# Nanobody changes against a Xenorhabdus VgrG/Pvc8 protein

The target was a contractile injection system protein of the VgrG/Pvc8 family from Xenorhabdus, possibly a single domain of it.

Target sequence: MFTLITENLPEQTFAVVDFSLNEPLSSPFRLEATLTCKTPEIDFADVLDKNVAFAVHRNGQVERQITGMVTHFSLQSTGRHRSHYHITIQPPLWRASPDSG

Starting nanobody: EVQLVESGGGLVQAGGFLRLSCELRGSTFRFYYMAWFRQAPGKEREFVAGMLLLPDYAEFVKGRFTISRDNAKSTVYLQMSSLKPEDTAIYFCARIASGIFRPSASSVYYWGRGTQVTVSS

The predicted pose of the binder on its target:
């Protein structure tokens, strides 16, 4: 089960179709996802540069929880009842480096 | 300026309970992973519980502690029950850096000052 919540939209706006998480040992993570949505028109300003929370869990147990910001958001396709979007989530650009302190 | 304001620590008998609270000030709250760590004298800080969308617990908790959050009050709670002398430690509230949660002190961006929990036998 996958849950993706964006800052300015209702929590049930997007359903996650699939995702890919790149988490290199020494580099910032990159999360890519395909989302589906019944809302016929999503204002990109409500998504771009906003906070995202993402969770993966199975049978009531949490496997992964991720926070980040949206760096890319695009319409992939529009069907009769649902639209598909692509979203990229990464750490904020201003993120501090705690290893310097 | 970001501040973590902890309360609720104290002295309690074994088998007792405590409720720790931590208010985050000076930052948005909803989209940050909040966690509790603890440190006994001479030991490393260890993860106790954390929460973003769902609660996550260290194995030693085994249902004895419950983490919760109130986004409207920017506050995270740790309800502790069935306390044991080995739970004696300083408990730290933590805001995790944006990213993938890992149950490690190295993922913490802001620490609270800590609150003492002492469990007598």
């Amino acid at each position: 089960m996958f849950t993706l919540i964006t800052e300015n939209l209702p929590e049930q706006t997007f359903a996650v179709v699939d995702f890919s998480l790149n988490e290199p040992l020494s580099s910032p993570f990159r999360l890519e996802a395909t989302l589906t949505c019944k809302t016929p028109e999503i204002d990109f300003a409500d998504v771009l540069d906003k906070n995202v929370a993402f969770a993966v869990h199975r049978n009531g147990q949490v496997e992964r929880q991720i926070t980040g910001m949206v760096t890319h958001f695009s319409l992939q396709s529009t069907g009769r009842h649902r639209s598909h979007y692509h979203i990229t989530i990464q750490p904020p650009l201003w993120r501090a480096s705690p290893d310097s302190g | 300026e970001v501040q973590l304001v902890e309360s609720g620590g104290g002295l309690v008998q074994a088998g007792g309970f405590l409720r720790l609270s931590c208010e985050l000030r000076g930052s948005t709250f909803r989209f940050y992973y909040m966690a509790w760590f603890r440190q006994a004298p001479g030991k490393e800080r260890e993860f106790v519980a954390g929460m973003l969308l769902l609660p996550d617990y260290a194995e030693f908790v085994k249902g004895r502690f419950t983490i919760s959050r109130d986004n409207a009050k920017s506050t995270v709670y740790l309800q502790m029950s069935s306390l044991k002398p080995e739970d004696t430690a300083i408990y730290f509230c933590a805001r995790i850096a944006s990213g993938i949660f890992r149950p490690s002190a190295s993922s913490v961006y802001y620490w609270g000052r800590g609150t003492q929990v002492t469990v007598s036998s």

The site lay mostly on β-strands. Target Gln65 and Thr67 offered backbone hydrogen bonds to the binder's CDR3, while a patch around target Ile5 and Ala53 met CDR1 and CDR2. Numbering is sequential along each chain and follows no antibody scheme.

Every structure and binding outcome here was computed, not measured. Each mutant was made from, and compared with, the best design so far, called the reference.

## 1. S98T

With S98T, the binder was predicted to hold the target about as firmly. In CDR3, Thr98 kept serine's contact with target Pro92 but lost its hydrogen bond to the Thr67 backbone, suggesting that bond was dispensable. The change was not kept.

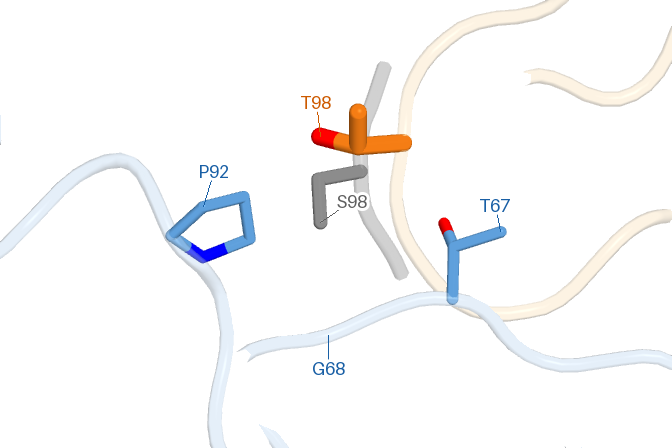
S98T is shown with the old side chain gray, the new one orange, and target Thr67, Gly68 and Pro92 blue. Each close-up shows one of several predicted models, with close polar atoms joined by dashes; the discussion ignores those that don't recur across predictions.

## 2. A97H, S98M, Y109W

The model suggested that A97H, S98M and Y109W left affinity about where it was. Met98 traded serine's hydrogen bond for packing against target Asn51 and Thr67, while His97 and Trp109, also in CDR3, made no lasting contact. The reference stayed.

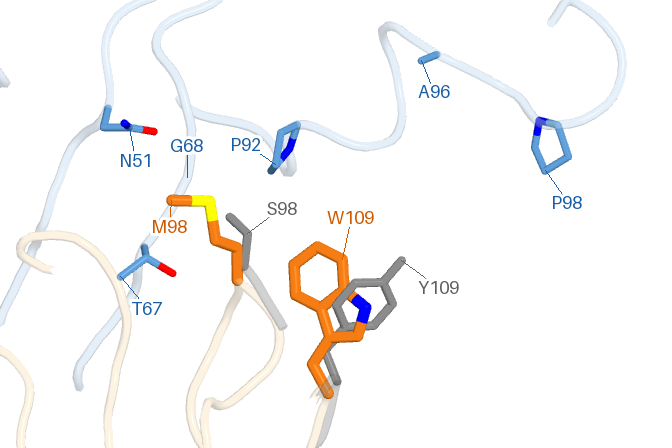
S98M and Y109W are shown with target Asn51, Thr67, Pro92 and Ala96.

## 3. T28S, L53A, L54Y

The binder bearing T28S, L53A and L54Y was expected to stick worse than the reference. In CDR2, Leu53 had covered target Thr3, Ile5 and Ala53 through Ala55, whereas alanine kept only the backbone hydrogen bond to Gln65. That lost packing probably outweighed the wider reach of binder Tyr54. Position 28 stayed off the interface.

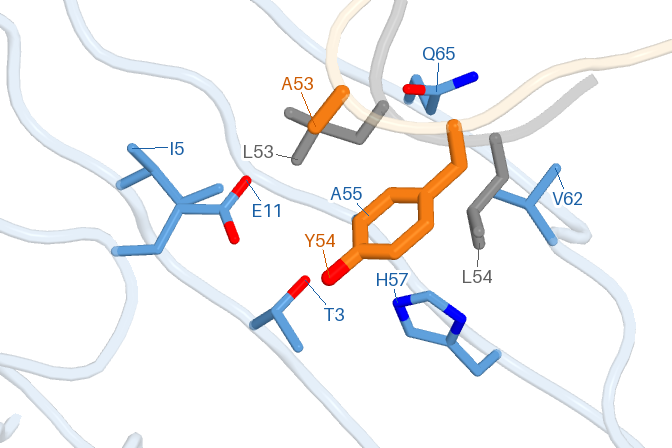
L53A and L54Y are shown with target Thr3, Ile5, Ala55 and His57.

## 4. Y33W, L52T, F101L

The computed outcome for Y33W, L52T and F101L was a large loss against the reference. All three original residues had touched target Gln65, and binder Leu52 also lay against target Ala53 and Thr67. The mutant could not be placed reliably, and no single change could be blamed.

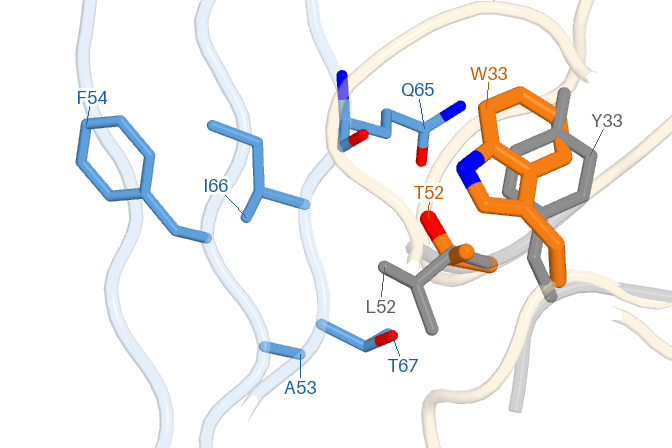
L52T and Y33W are overlaid on the reference pose beside target Ala53, Gln65 and Thr67.

## 5. R30M, F31M, S98D

Predicted binding by the R30M, F31M, S98D mutant trailed the reference badly. In CDR1, Arg30 had formed a salt bridge with target Glu11, and Phe31 had spanned target Ile5 through Glu7 and Asn51 through Ala53. Losing the charge and the ring may have mattered, but no dependable complex emerged to show it.

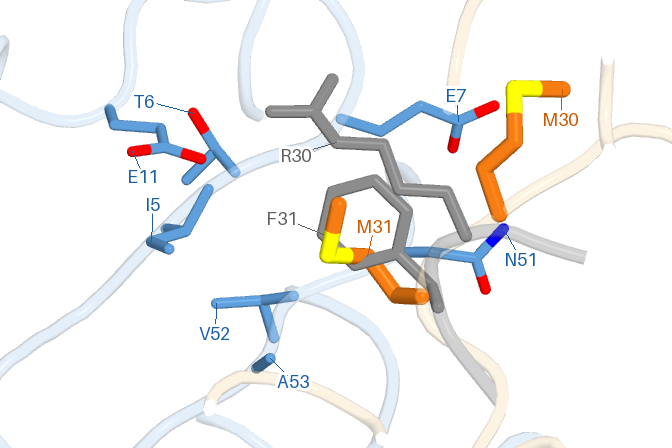
F31M and R30M are shown with target Ile5, Glu7, Glu11 and Asn51.

## 6. L53I, L54Y, S98T

Against the reference, L53I, L54Y and S98T gave the mutant the predicted advantage. Ile53 retained most of leucine's hydrophobic packing. Tyr54 kept the contacts with target His57 and Val62, reached Ala55 and hydrogen-bonded to Thr3. Since S98T alone had been neutral, the CDR2 pair probably supplied the gain. All three changes entered the reference.

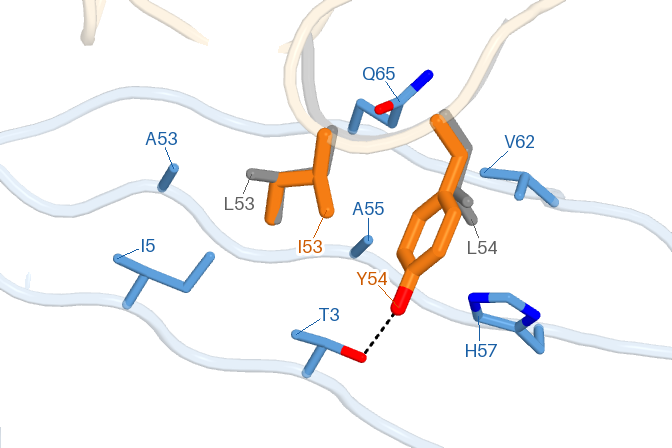
L53I and L54Y are shown with target Thr3, Ile5, Ala55, His57 and Val62.

## 7. F31K, L52T, Y54F

With F31K, L52T and Y54F, the modelled binder held the target far less firmly. The changes put a charge in place of the CDR1 ring, shortened binder residue 52 and removed the hydroxyl that bonded to target Thr3. With no trustworthy pose, their separate effects remained unknown.

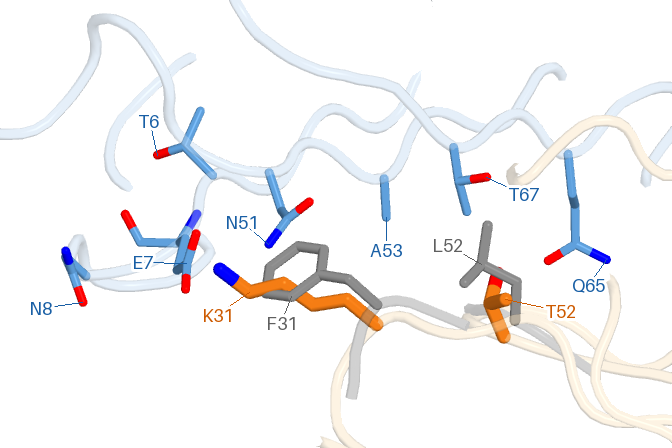
F31K and L52T are overlaid on the reference pose beside target Glu7, Asn51, Ala53 and Gln65.

## 8. L52S, F101G, R102L

The model suggested that L52S, F101G and R102L left affinity much lower, with no clear binding position. Leucine could not replace the salt bridge from binder Arg102 to target Glu23. Serine offered less packing than Leu52, and glycine may have loosened the CDR3 backbone where it paired with target Gln65.

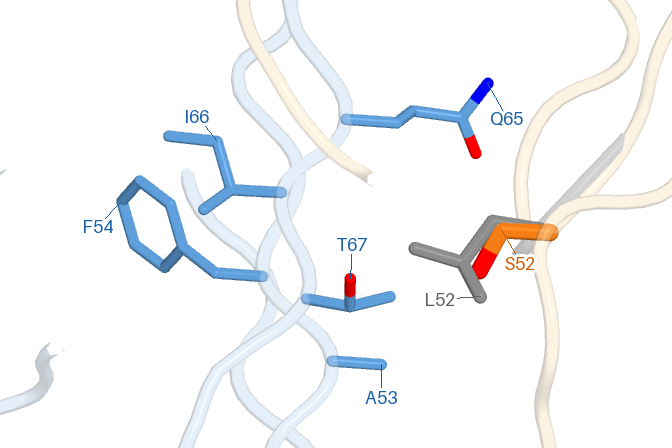
L52S is overlaid on the reference pose beside target Ala53, Gln65 and Thr67.

## 9. Y33F

The binder bearing Y33F was predicted to stick better than the reference. This CDR1 ring rested on target Gln65 with or without its hydroxyl, so the contacts did not explain the gain. The mutant became the reference.

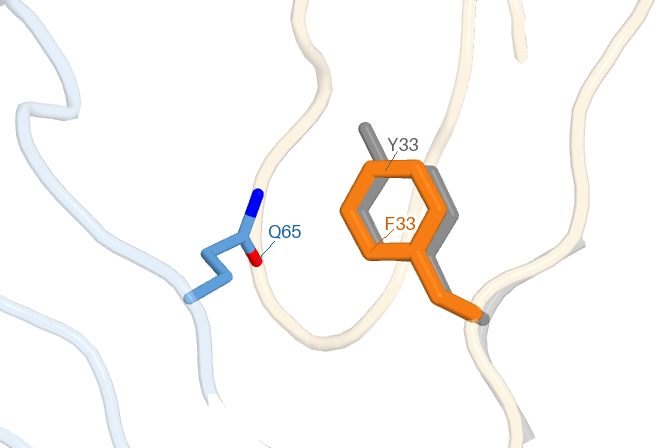
Y33F is shown with target Gln65.

## 10. I96A

The computed outcome for I96A was a loss against the reference. Neither side chain at this CDR3 position steadily touched the target, but contacts shifted elsewhere. Although some were gained, binder Phe31 left target Thr6, binder Thr98 left target Pro92, and binder Gly99 lost a hydrogen bond to target Thr67. An indirect effect on loop position was plausible.

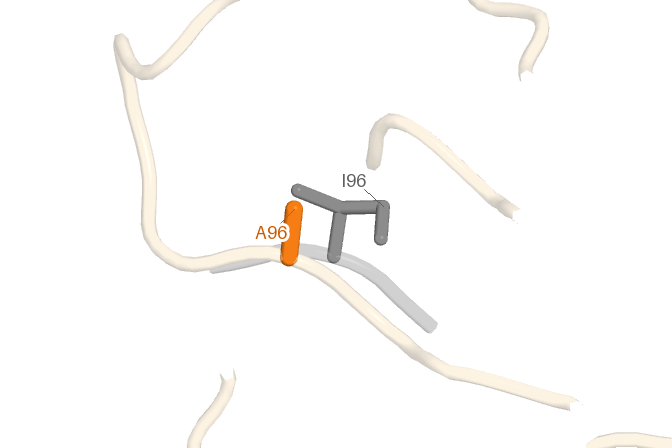
I96A is shown with no target residue near enough to draw.

## 11. L52P, I53L, Y54T

Modelled binding by the L52P, I53L, Y54T mutant fell far behind the reference, and its placement was uncertain. Leucine had already served at binder position 53, so suspicion fell on the others: proline could distort CDR2, and threonine lacked the ring that covered target Ala55, His57 and Val62.

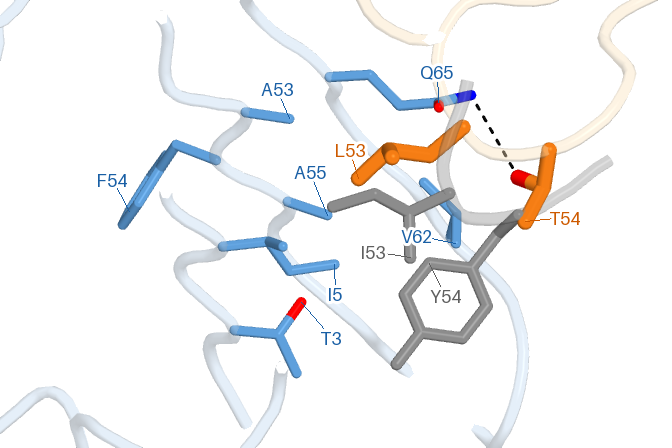
I53L and Y54T are shown with target Thr3, Ile5, Ala55 and Val62.

## 12. F33L, L52G, G99Y

Comparing F33L, L52G and G99Y with the reference gave the reference a large predicted advantage. No reliable complex emerged. Glycine removed the side chain at binder position 52, and tyrosine may have crowded the spot where binder Gly99 had paired backbone to backbone with target Thr67.

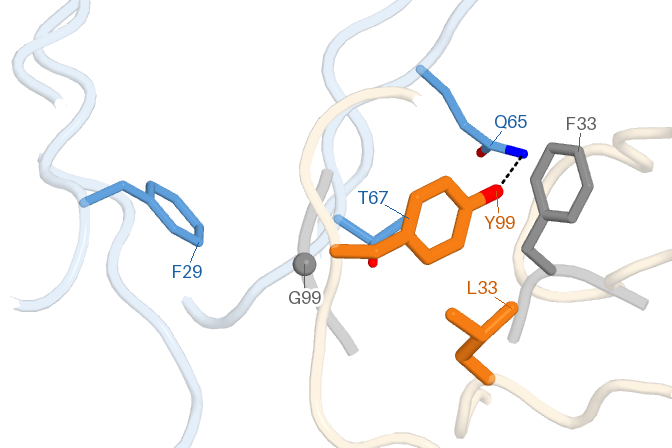
G99Y and F33L are shown with target Phe29, Gln65 and Thr67.

## 13. I53V, Y54D, G99R

With I53V, Y54D and G99R, the binder was expected to hold the target much less firmly. Its pose was unresolved. Smaller CDR2 side chains, a charge beside target Ala55 and Val62, or added bulk near target Thr67 could each have contributed.

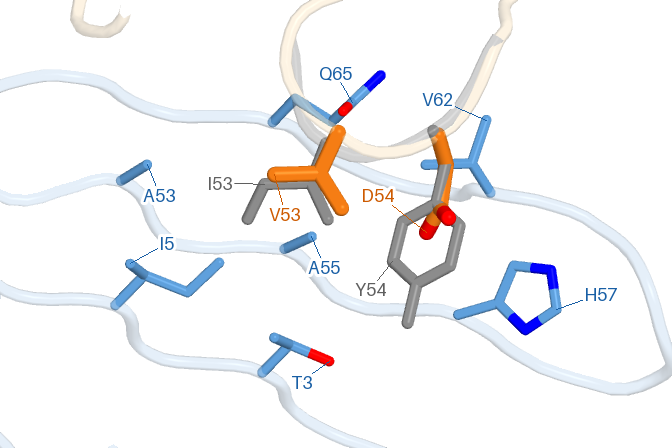
I53V and Y54D are overlaid on the reference pose beside target Thr3, Ile5, His57 and Val62.

## 14. L52N, Y54H, R102N

The model suggested that L52N, Y54H and R102N left affinity far lower than before. Two CDR2 packing residues became more polar, and the charge that paired with target Glu23 disappeared. No credible pose was available to distinguish these possible causes.

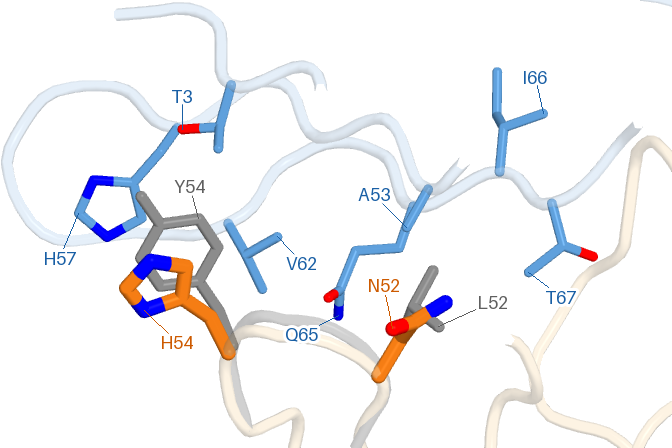
Y54H and L52N are overlaid on the reference pose beside target Thr3, Ala53, His57 and Gln65.

## 15. R30Y, F31W, Y32D

The binder bearing R30Y, F31W and Y32D was predicted to stick far worse than the reference. Trp31 covered the same residues as phenylalanine, and Asp32 gained a salt bridge with target Arg95. However, Tyr30 gave up the bridge to target Glu11 and only grazed Glu7. Binder Leu52 and Ile53 also lost some packing, suggesting that the altered CDR1 unsettled CDR2.

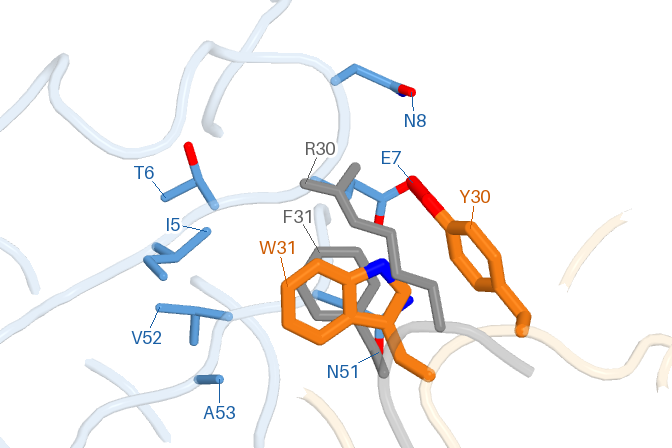
F31W and R30Y are shown with target Ile5, Glu7, Asn51 and Ala53.

## 16. L52K

The computed outcome for L52K was a large loss against the reference. This change alone left the binder without a convincing pose. Leucine had fitted against target Ala53, Gln65 and Thr67, a spot that apparently suited a branched hydrophobic side chain much better than a long, charged one.

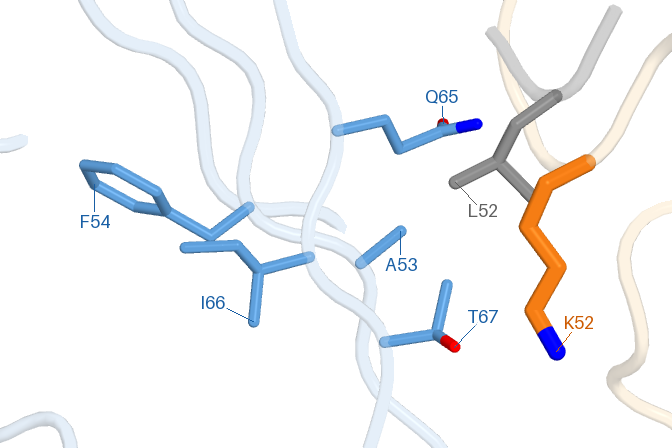
L52K is shown with target Ala53, Gln65 and Thr67.

## 17. R95K, I100L, Y110F

Predicted binding by the R95K, I100L, Y110F mutant lagged far behind the reference. In CDR3, Ile100 had nestled among target Leu21, Glu23, Phe29 and Ile66, whereas leucine reached only Arg64 and Ile66. Side-chain shape may therefore have mattered. Binder positions 95 and 110 had little or no target contact, but could have acted indirectly.

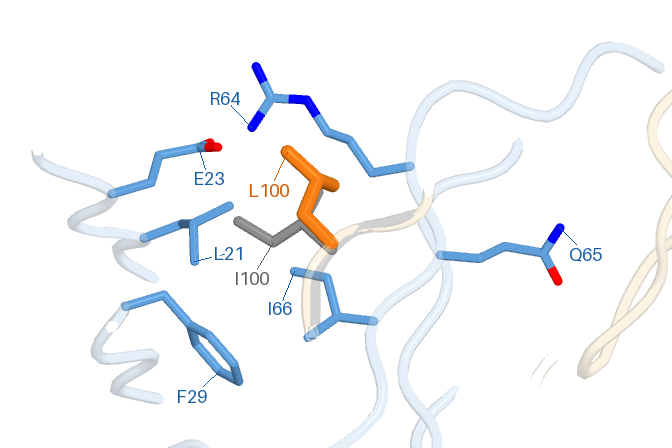
I100L is shown with target Leu21, Glu23, Phe29, Arg64 and Ile66.

## 18. F33L, I96A, Y109N

Set against the reference, F33L, I96A and Y109N gave the mutant the modelled advantage. Leu33 still leaned on target Gln65, Ala96 made no steady contact, and Asn109 lost tyrosine's contact with target Pro98. Elsewhere, binder Leu52 gained a backbone hydrogen bond to target Gln65, and binder Tyr54 gained packing against target Thr3, so CDR2 may have seated better. I96A had been unfavorable alone, so its companions apparently offset or altered its effect. All three were carried forward.

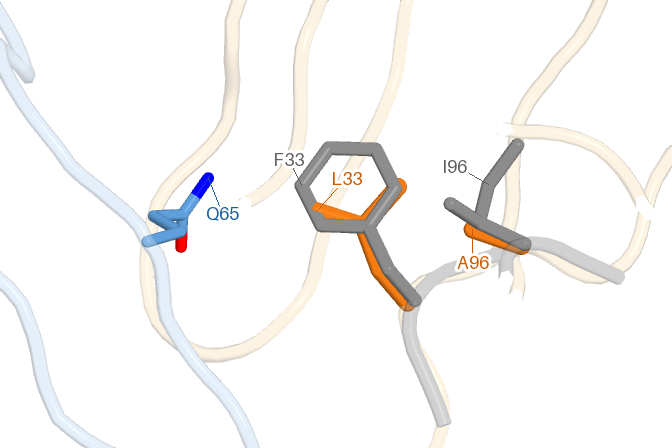
F33L and I96A are shown with target Gln65.

## 19. I53R

With I53R, the binder was predicted to hold the target less firmly. Arginine formed a salt bridge with target Glu11 but kept only Ile5 among isoleucine's packing partners, and binder Leu52 lost its contacts with target Gln65. The charge pair apparently did not repay those losses, and the reference stayed.

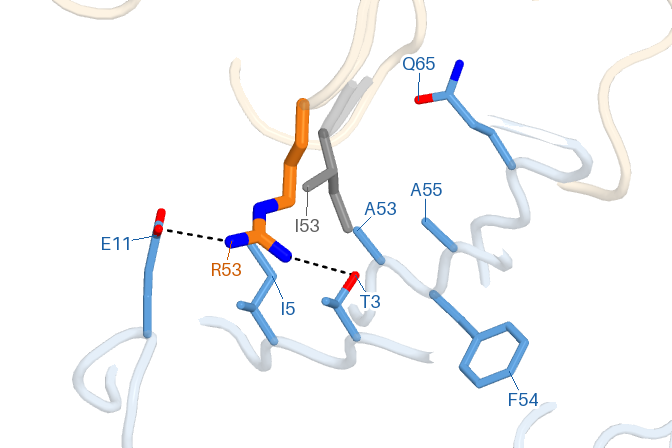
I53R is shown with target Thr3, Ile5, Glu11 and Gln65.

## The final design and what the target favored

The best design was mutant 18, which carried Y33L, L53I, L54Y, I96A, S98T and Y109N relative to the start. It was predicted to bind far better than the starting nanobody, with a confidently modelled interface.

Final sequence: EVQLVESGGGLVQAGGFLRLSCELRGSTFRFYLMAWFRQAPGKEREFVAGMLIYPDYAEFVKGRFTISRDNAKSTVYLQMSSLKPEDTAIYFCARAATGIFRPSASSVNYWGRGTQVTVSS

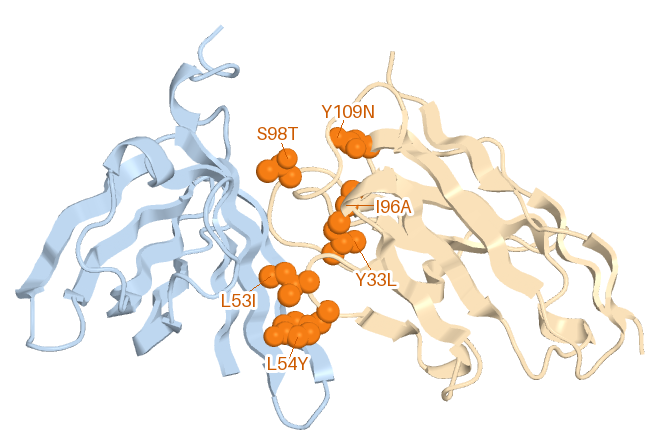
The final complex is shown with the target pale blue, the binder pale orange and the side chains that differ from the start as orange spheres.

The predictions favored backbone hydrogen bonds to target Gln65 and Thr67, surrounded by close hydrophobic packing. In the binder's CDR2, that meant leucine at 52, isoleucine or leucine at 53, and tyrosine at 54 reaching target Thr3. Every mutant that replaced Leu52 fared far worse, although only lysine was tested alone.

In CDR1, the favored designs kept Arg30 opposite target Glu11 and Phe31 across the Ile5 and Ala53 patch of the target, with phenylalanine or leucine at 33. In CDR3, they kept Gly99 and Phe101 for backbone pairing and Ile100 against target Leu21 and Phe29. Apart from Y33F, these preferences rested on combined changes and were less certain. Binder positions 98 and 109 were more tolerant.

The predictions argued against shrinking or charging the CDR2 packing residues, adding bulk at binder position 99, or trading broad hydrophobic contact for a new salt bridge.